User: Which surface of the target does this 66-residue minibinder cover? The target is an Immunity protein 12 domain-containing protein from Apibacter adventoris.

Target: MDIYLNSAFGGESKAKNTLFSLNIVIRKSLKKVFNDFHIEKVKEIEFYLGFNGDLTKYKETSGIYSPRYSSKKESFVVNIIFDDTKWGDNQIENKRIFITELETYFFDAGVILNNKLKKIKIEFNLNEYKARIKKALYNV

Starting binder: MKIKNFDSLSEKDRKVIEEIVEMLEEARKKGDKDGYSVFNSVFEFGVENGLKSSIVFEVFSEFREE

In silico complex, binder last:
């Protein structure tokens, strides 16, 4: 199963400097860990991550937005808005915050996908998916 | 493509969305049906022109469903 990770930065987001190399590492780890993981009628999952540094200006909250499953395309698309307003100059702490939040959102995405697949009578090993997410994000 | 509450958006916001759709349509013509290659440019353009990130994501998601 293919997993894609794409990040975008707008406004006065400071996340770009923290995430440039980290996004590459995470994408490669997801590809490796999920290479032999299969879900019926799911060829790919695409994660789109948004960082803009101005959530309070627009009265937005962080979270998953507009998740879409297409049985015709066999794809699941997840859009995630991150709250990077609290990210400071400590890159180790910024990375820890990001990985913790990413794990939570990837788990939530798995629950959403599981619920959508149940409607078409497809079984999804949610526990194995979650274990693989943890392995990919923490290198074990 | 149908954006919920599109008519309640300002004229400026609607024009920004129209430009985003043009960027996505151009990418589709070049073989990127889902707009993957222009996601960064689309998101940055929308947010810098005053759109909520959630609206940019809604436009992107509606575009993919076509």
């Amino acid at each position: 199963m293919d997993i894609y990770l794409n990040s975008a930065f707008g406004g006065e987001s400071k996340a770009k400097n923290t995430l440039f190399s980290l996004n590459i590492v995470i994408r490669k780890s997801l590809k490796k860990v999920f290479n032999d993981f299969h879900i019926e009628k799911v060829k790919e999952i695409e994660f789109y991550l948004g960082f803009n540094g101005d959530l309070t200006k627009y009265k937005e909250t962080s979270g998953i937005y507009s998740p879409r499953y297409s049985s015709k395309k066999e794809s699941f698309v997840v859009n995630i808005i991150f709250d990077d307003t609290k990210w400071g100059d400590n890159q180790i702490e910024n990375k820890r915050i990001f990985i913790t939040e990413l794990e939570t959102y990837f788990f939530d995405a798995g629950v959403i996908l599981n619920n959508k697949l149940k409607k078409i009578k497809i079984e999804f090993n949610l526990n194995e998916y979650k274990a693989r997410i943890k392995k990919a994000l923490y290198n074990v | 493509m149908k954006i919920k509450n599109f008519d309640s958006l300002s004229e400026k916001d609607r024009k920004v969305i129209e430009e985003i759709v043009e960027m996505l349509e151009e990418a589709r013509k070049k073989g990127d049906k889902d707009g993957y290659s222009v996601f960064n440019s689309v998101f940055e353009f929308g947010v810098e022109n005053g759109l909520k990130s959630s609206i940019v994501f809604e436009v992107f998601s509606e575009f993919r469903e076509e």

Reply: It covers a set of beta strands and their adjoining loops. The binder's Phe39 and Phe43 in helix 2, with Phe57 and Phe60 in helix 3, lie across a patch that includes the target's Ala8, Phe9, Tyr48, Gly50 and Ile81. Around it are charged target residues, among them Glu46, Glu60, Arg68 and Lys73. All structures and mutation effects here are computed, not measured.

Each variant is compared with the reference, the best design so far, beginning with the starting binder.

User: What does Lys52Leu+Ser54Leu do?

Reply: This pair is predicted to impair binding. In the reference, the binder's loop residue Lys52 rests against the target's Tyr58 and Glu60. Binder Ser54, in helix 3, touches target Tyr65 and hydrogen bonds to Glu60 through both side chain and backbone. The variant cannot be placed reliably on the target, so its contacts are unknown. Losing polar groups beside Glu60 may be costly, but neither mutation can be blamed alone.

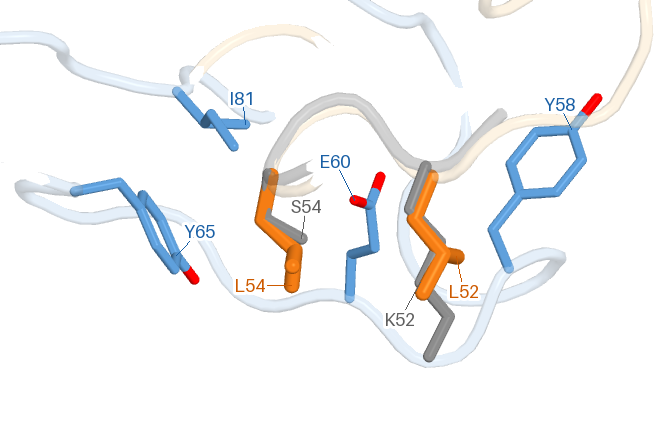
Lys52Leu+Ser54Leu is shown with old side chains in gray, new ones in orange, and the target's Tyr58, Glu60, Tyr65 and Ile81 in blue. Only one of the repeated predictions is pictured each time, with dashes for its possible hydrogen bonds; the description keeps to bonds found in a majority of the models.

User: What about Glu58Asp, in helix 3?

Reply: The modelled interface deteriorates. The binder's Glu58 only grazes the target's Ser66, whereas the shorter aspartate hydrogen bonds to it, and binder Phe39 gains contact with target Leu49. These apparent gains do not explain the result.

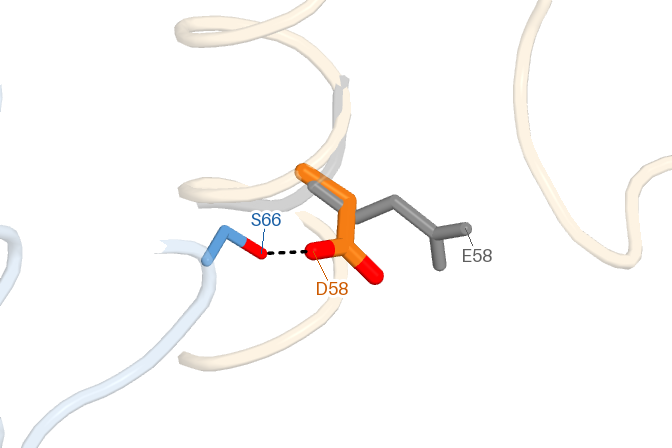
Glu58Asp is shown beside the target's Ser66.

User: How does Tyr36Gln fare?

Reply: It is predicted to improve binding, and becomes the reference. Tyr36, in a binder loop, lies against the target's Asn6 and Tyr48. Glutamine instead hydrogen bonds to the target's Glu46 and Tyr48, which suggests that this spot suits a flexible polar side chain better than an aromatic ring. The binder's Arg64 also loses a potentially repulsive approach to target Lys73.

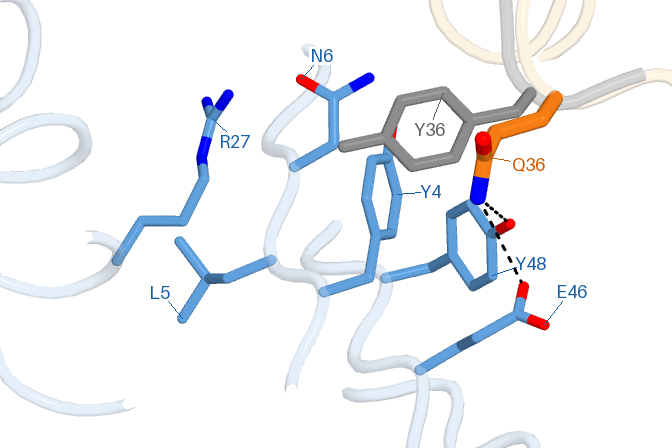
Tyr36Gln is shown with target residues including Asn6, Glu46 and Tyr48.

User: And Gln36Lys, at the same position?

Reply: The modelled interface improves. Lysine gives up the glutamine's hydrogen bonds, but forms salt bridges with the target's Glu44 and Glu46 and leans against its Tyr4. A long side chain with a positive tip plausibly complements this acidic patch. Lys36 is carried forward in the new reference.

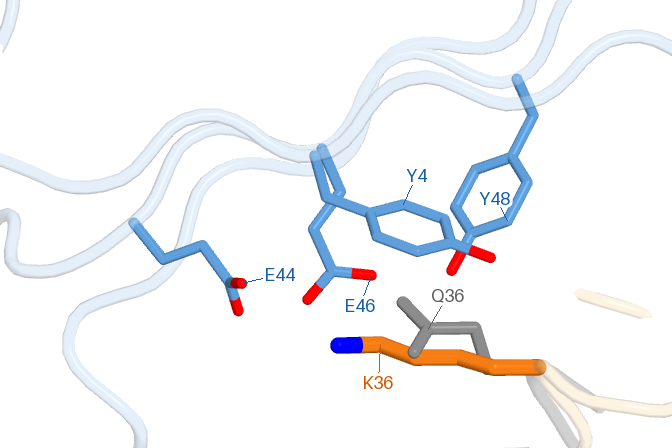
Gln36Lys is shown with the target's Tyr4, Glu44, Glu46 and Tyr48.

User: What happens with Lys36Glu?

Reply: This variant is expected to be a weaker binder. The lysine's salt bridges and its contact with target Tyr4 disappear, and a negative charge now sits near target Glu46. The binder's Asn40 also loses its hydrogen bond to target Asn6. The reversal supports the idea that charge matters here, and Lys36 stays.

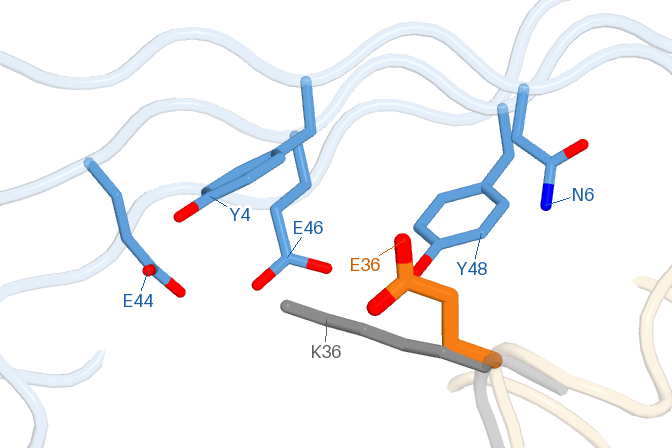
Lys36Glu is shown among the target's Tyr4, Asn6, Glu44, Glu46 and Tyr48.

User: What is the effect of Phe39Leu+Glu62Arg?

Reply: Together they are predicted to impair binding severely. The binder's Phe39 covers the target's Asn6, Ala8 and Tyr48, and the smaller leucine no longer reaches Asn6. In helix 3, Glu62 has a salt bridge with target Arg68, which arginine replaces with a meeting of positive charges.

Binder Lys36 also loses touch with the target's Tyr4 and Glu44, and new helix 2 contacts with the target's Phe9, Gly10 and Tyr58 do not compensate. Poorer packing and repulsion could both contribute, but this variant cannot separate them.

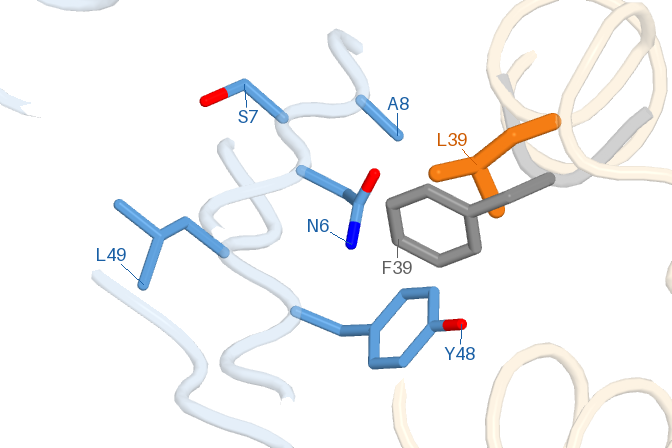
Phe39Leu is shown with the target's Asn6, Ser7, Ala8, Tyr48 and Leu49.

User: How about Phe39Gln alone?

Reply: The modelled interface deteriorates sharply. Glutamine keeps contact with the target's Tyr48 but not with its Asn6 or Ala8. Nearby, binder Lys36 parts from target Tyr4, and binder Asn40 loses its hydrogen bond to Asn6. As a single mutation, this points directly to Phe39, whose broad nonpolar ring probably both covers the strands and steadies its neighbours.

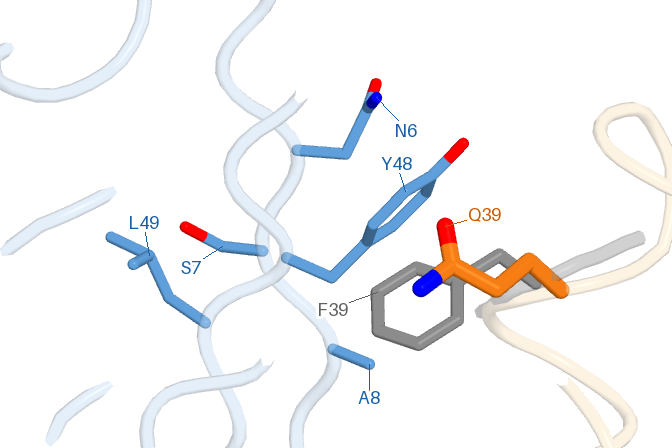
Phe39Gln is shown against target residues including Asn6, Ala8 and Tyr48.

User: What does Lys36Asn give?

Reply: A weaker binder is expected. Asparagine hydrogen bonds to the target's Tyr48, but lacks the lysine's contacts with the target's Tyr4, Glu44 and Glu46. The bond between binder Asn40 and target Asn6 goes too. A short, neutral amide seems a poor substitute for lysine's reach and charge.

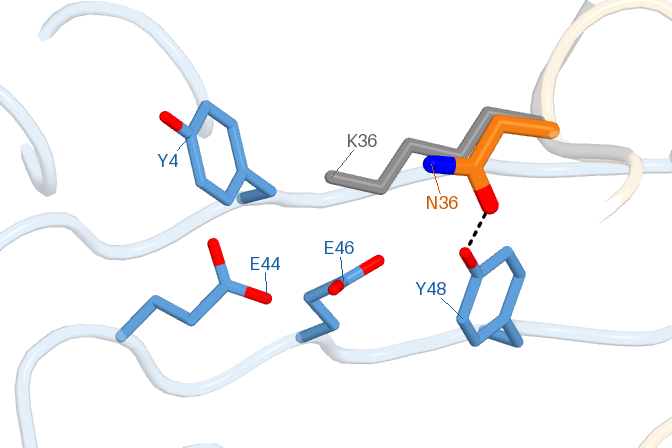
Lys36Asn is shown near the target's Tyr4, Glu44, Glu46 and Tyr48.

User: And Val47Glu+Leu51Phe?

Reply: This variant is expected to be a much weaker binder. In the reference, Val47 in helix 2 nestles against the target's Gly10 and Asn52, while the binder's loop residue Leu51 has no consistent target contact. No dependable bound arrangement emerges for the variant. A charge might fit poorly in the valine's place, or the phenylalanine might disturb the loop, but both ideas are conjecture.

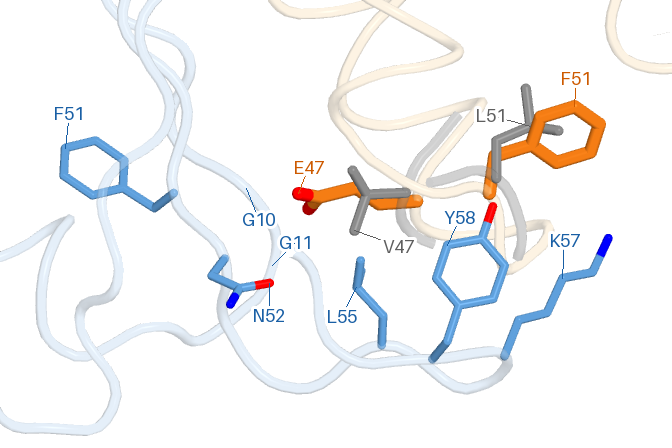
Val47Glu+Leu51Phe is shown with target residues including Gly10, Asn52, Leu55 and Tyr58.

User: How does Ser53Asp compare with the reference?

Reply: It is predicted to impair binding. The binder's Ser53, at the start of helix 3, hydrogen bonds to the target's Asn52 and Glu60 and touches its Ile81. Aspartate keeps most of this, including the backbone bond to Glu60, but trades the side-chain bond to that glutamate for a nearby negative charge. Repulsion is the likely cost.

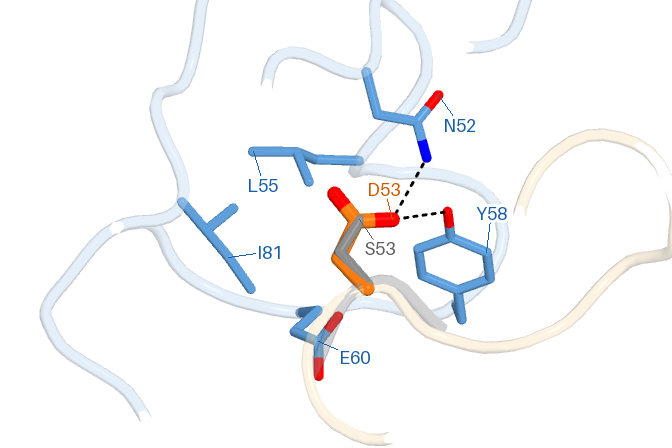
Ser53Asp is shown with target residues including Asn52, Glu60 and Ile81.

User: What about Ser53Arg?

Reply: Predicted binding is essentially unchanged. Arginine forms a salt bridge with the target's Glu60 and hydrogen bonds to the backbone of its Phe82. However, the bond to target Asn52 is lost, and the binder's Lys36, Phe39 and Phe43 each give up some packing. The gains and losses may cancel, and the reference keeps Ser53.

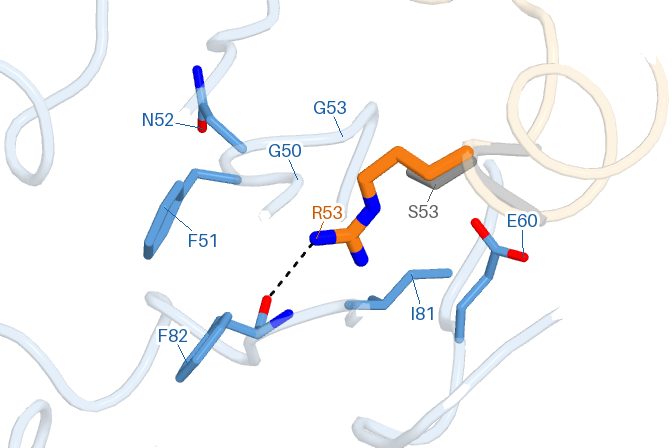
Ser53Arg is shown among target residues including Asn52, Glu60, Ile81 and Phe82.

User: What follows from Ser54Ile?

Reply: The modelled interface deteriorates. Isoleucine preserves the backbone hydrogen bond to the target's Glu60 and the contact with its Tyr65, but has no hydroxyl for the side-chain bond to Glu60. Elsewhere, binder Phe57 gains contact with target Ile80, while binder Glu65 parts from target Arg68. The serine's hydroxyl appears more useful here than added hydrophobic bulk.

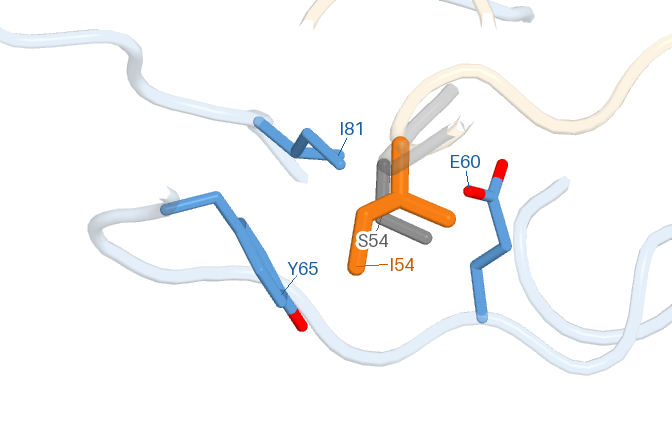
Ser54Ile is shown with the target's Glu60, Tyr65 and Ile81.

User: And Glu44Ser, in helix 2?

Reply: The modelled interface holds about level, so the reference stays. The binder's Glu44 only brushes the target's Phe9, and serine is similarly marginal beside the target's Phe9 and Gly10. The glutamate apparently contributes little that would be missed.

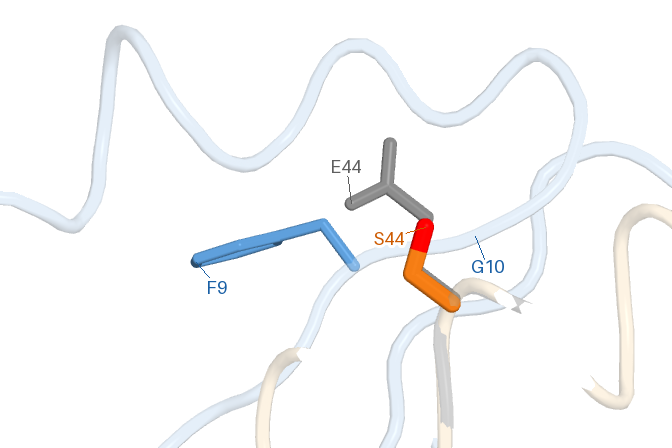
Glu44Ser is shown beside the target's Phe9 and Gly10.

User: How does Lys36Asn+Ser61His fare?

Reply: The combination is expected to be a weaker binder. Asn36 again exchanges the lysine's salt bridges for a hydrogen bond to target Tyr48. In helix 3, His61 retains the serine's contact with target Arg68 and hydrogen bond to target Asn79, and also reaches the target's Tyr48 and Val77. Binder Asp34 loses its salt bridge with target Lys73. Since Lys36Asn is unfavorable by itself, it may account for the decline, leaving the histidine's own effect unclear.

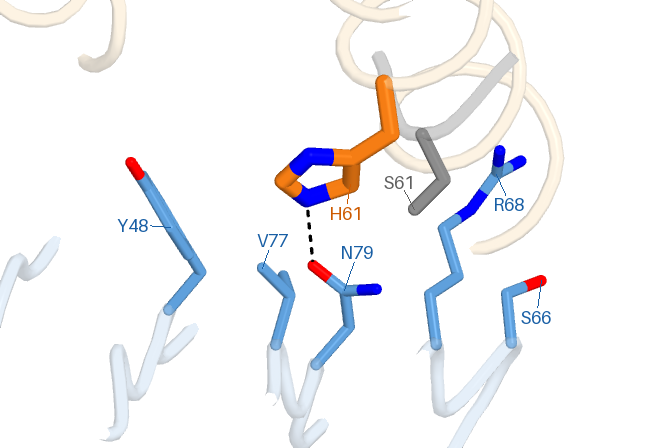
Ser61His is shown with the target's Tyr48, Ser66, Arg68, Val77 and Asn79.

User: What does Glu44Asp do?

Reply: This mutation is predicted to impair binding. Where glutamate hardly meets the target, aspartate hydrogen bonds to the backbone of target Gly11, and binder Lys52 gains contact with target Tyr58. The contacts do not account for the outcome. Shortening alone is not a sufficient reason either, because serine is tolerated here.

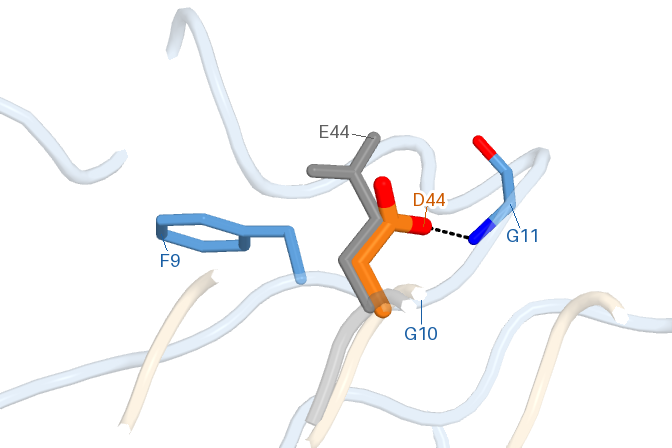
Glu44Asp is shown near the target's Phe9, Gly10 and Gly11.

User: What about Asn40Gln+Ser53Pro?

Reply: This variant is expected to be a stronger binder, and both mutations enter the reference. In helix 2, Gln40 keeps the asparagine's hydrogen bond to the backbone of target Ser7, loses the one to target Asn6, and adds contact with target Ala8. Pro53 gives up the serine's hydrogen bonds and sits against the target's Thr56, Glu60 and Ile81.

The binder's Val47 now touches target Thr56 and forms a backbone-to-backbone hydrogen bond with target Lys57, although binder Lys12 comes near that same positive residue. Proline often suits the start of a helix and might help settle this region against the target's loop, but neither mutation appears alone, so the credit belongs to the pair.

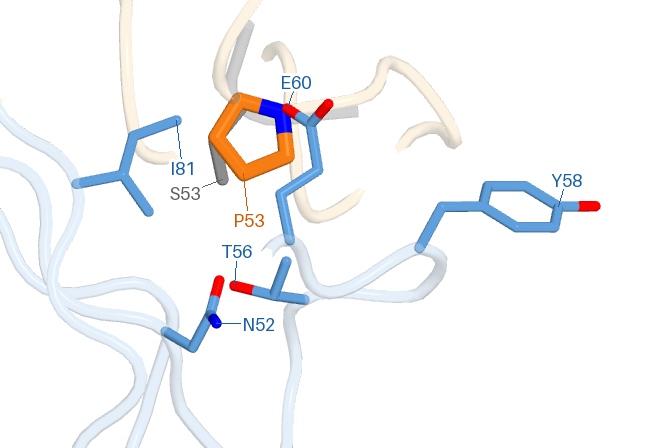
Ser53Pro is shown with the target's Asn52, Thr56, Tyr58, Glu60 and Ile81.

User: Which design is best overall?

Reply: The one carrying Tyr36Lys+Asn40Gln+Ser53Pro, which is expected to be a far stronger binder than the starting design. Its interface is modelled with confidence, though whether it really binds is unknown.

Final binder: MKIKNFDSLSEKDRKVIEEIVEMLEEARKKGDKDGKSVFQSVFEFGVENGLKPSIVFEVFSEFREE

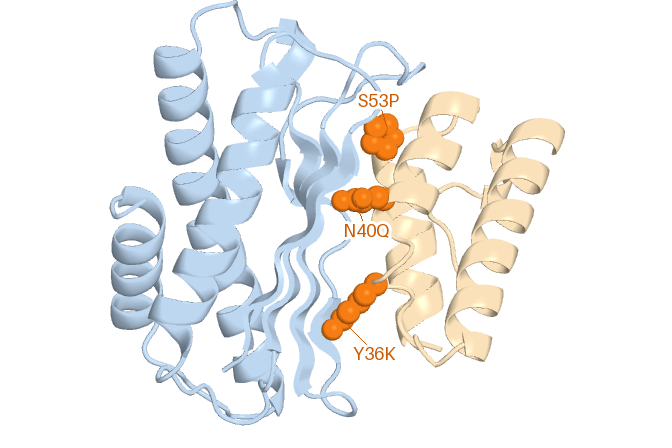
The whole final complex is shown with the target in pale blue, the binder in pale orange, and side chains that differ from the start as orange spheres.

User: What does this target want from a binder?

Reply: The predictions favor an aromatic centre with matched charges around it. The binder's Phe39, Phe43, Phe57 and Phe60 cover the strands, though only Phe39 has support from mutations. At binder position 36, lysine is preferred, reaching the target's Glu44 and Glu46. The binder's Asp34, Glu62 and Arg64 pair with the target's Lys73, Arg68 and Glu46, respectively. Position 54 favors a small hydrogen bond donor for target Glu60, and glutamine at 40 is favored together with proline at 53.

The predictions argue against a polar replacement such as glutamine for Phe39, acidic side chains at binder positions 36 and 53, a bulky hydrophobic one at 54, and aspartate at 44 or 58. Binder Val47, Lys52 and Glu62 are sensible to keep, although that evidence comes only from paired mutations. An added hydrogen bond is not by itself a reason to accept a mutation, since several variants gain one while the modelled interface deteriorates.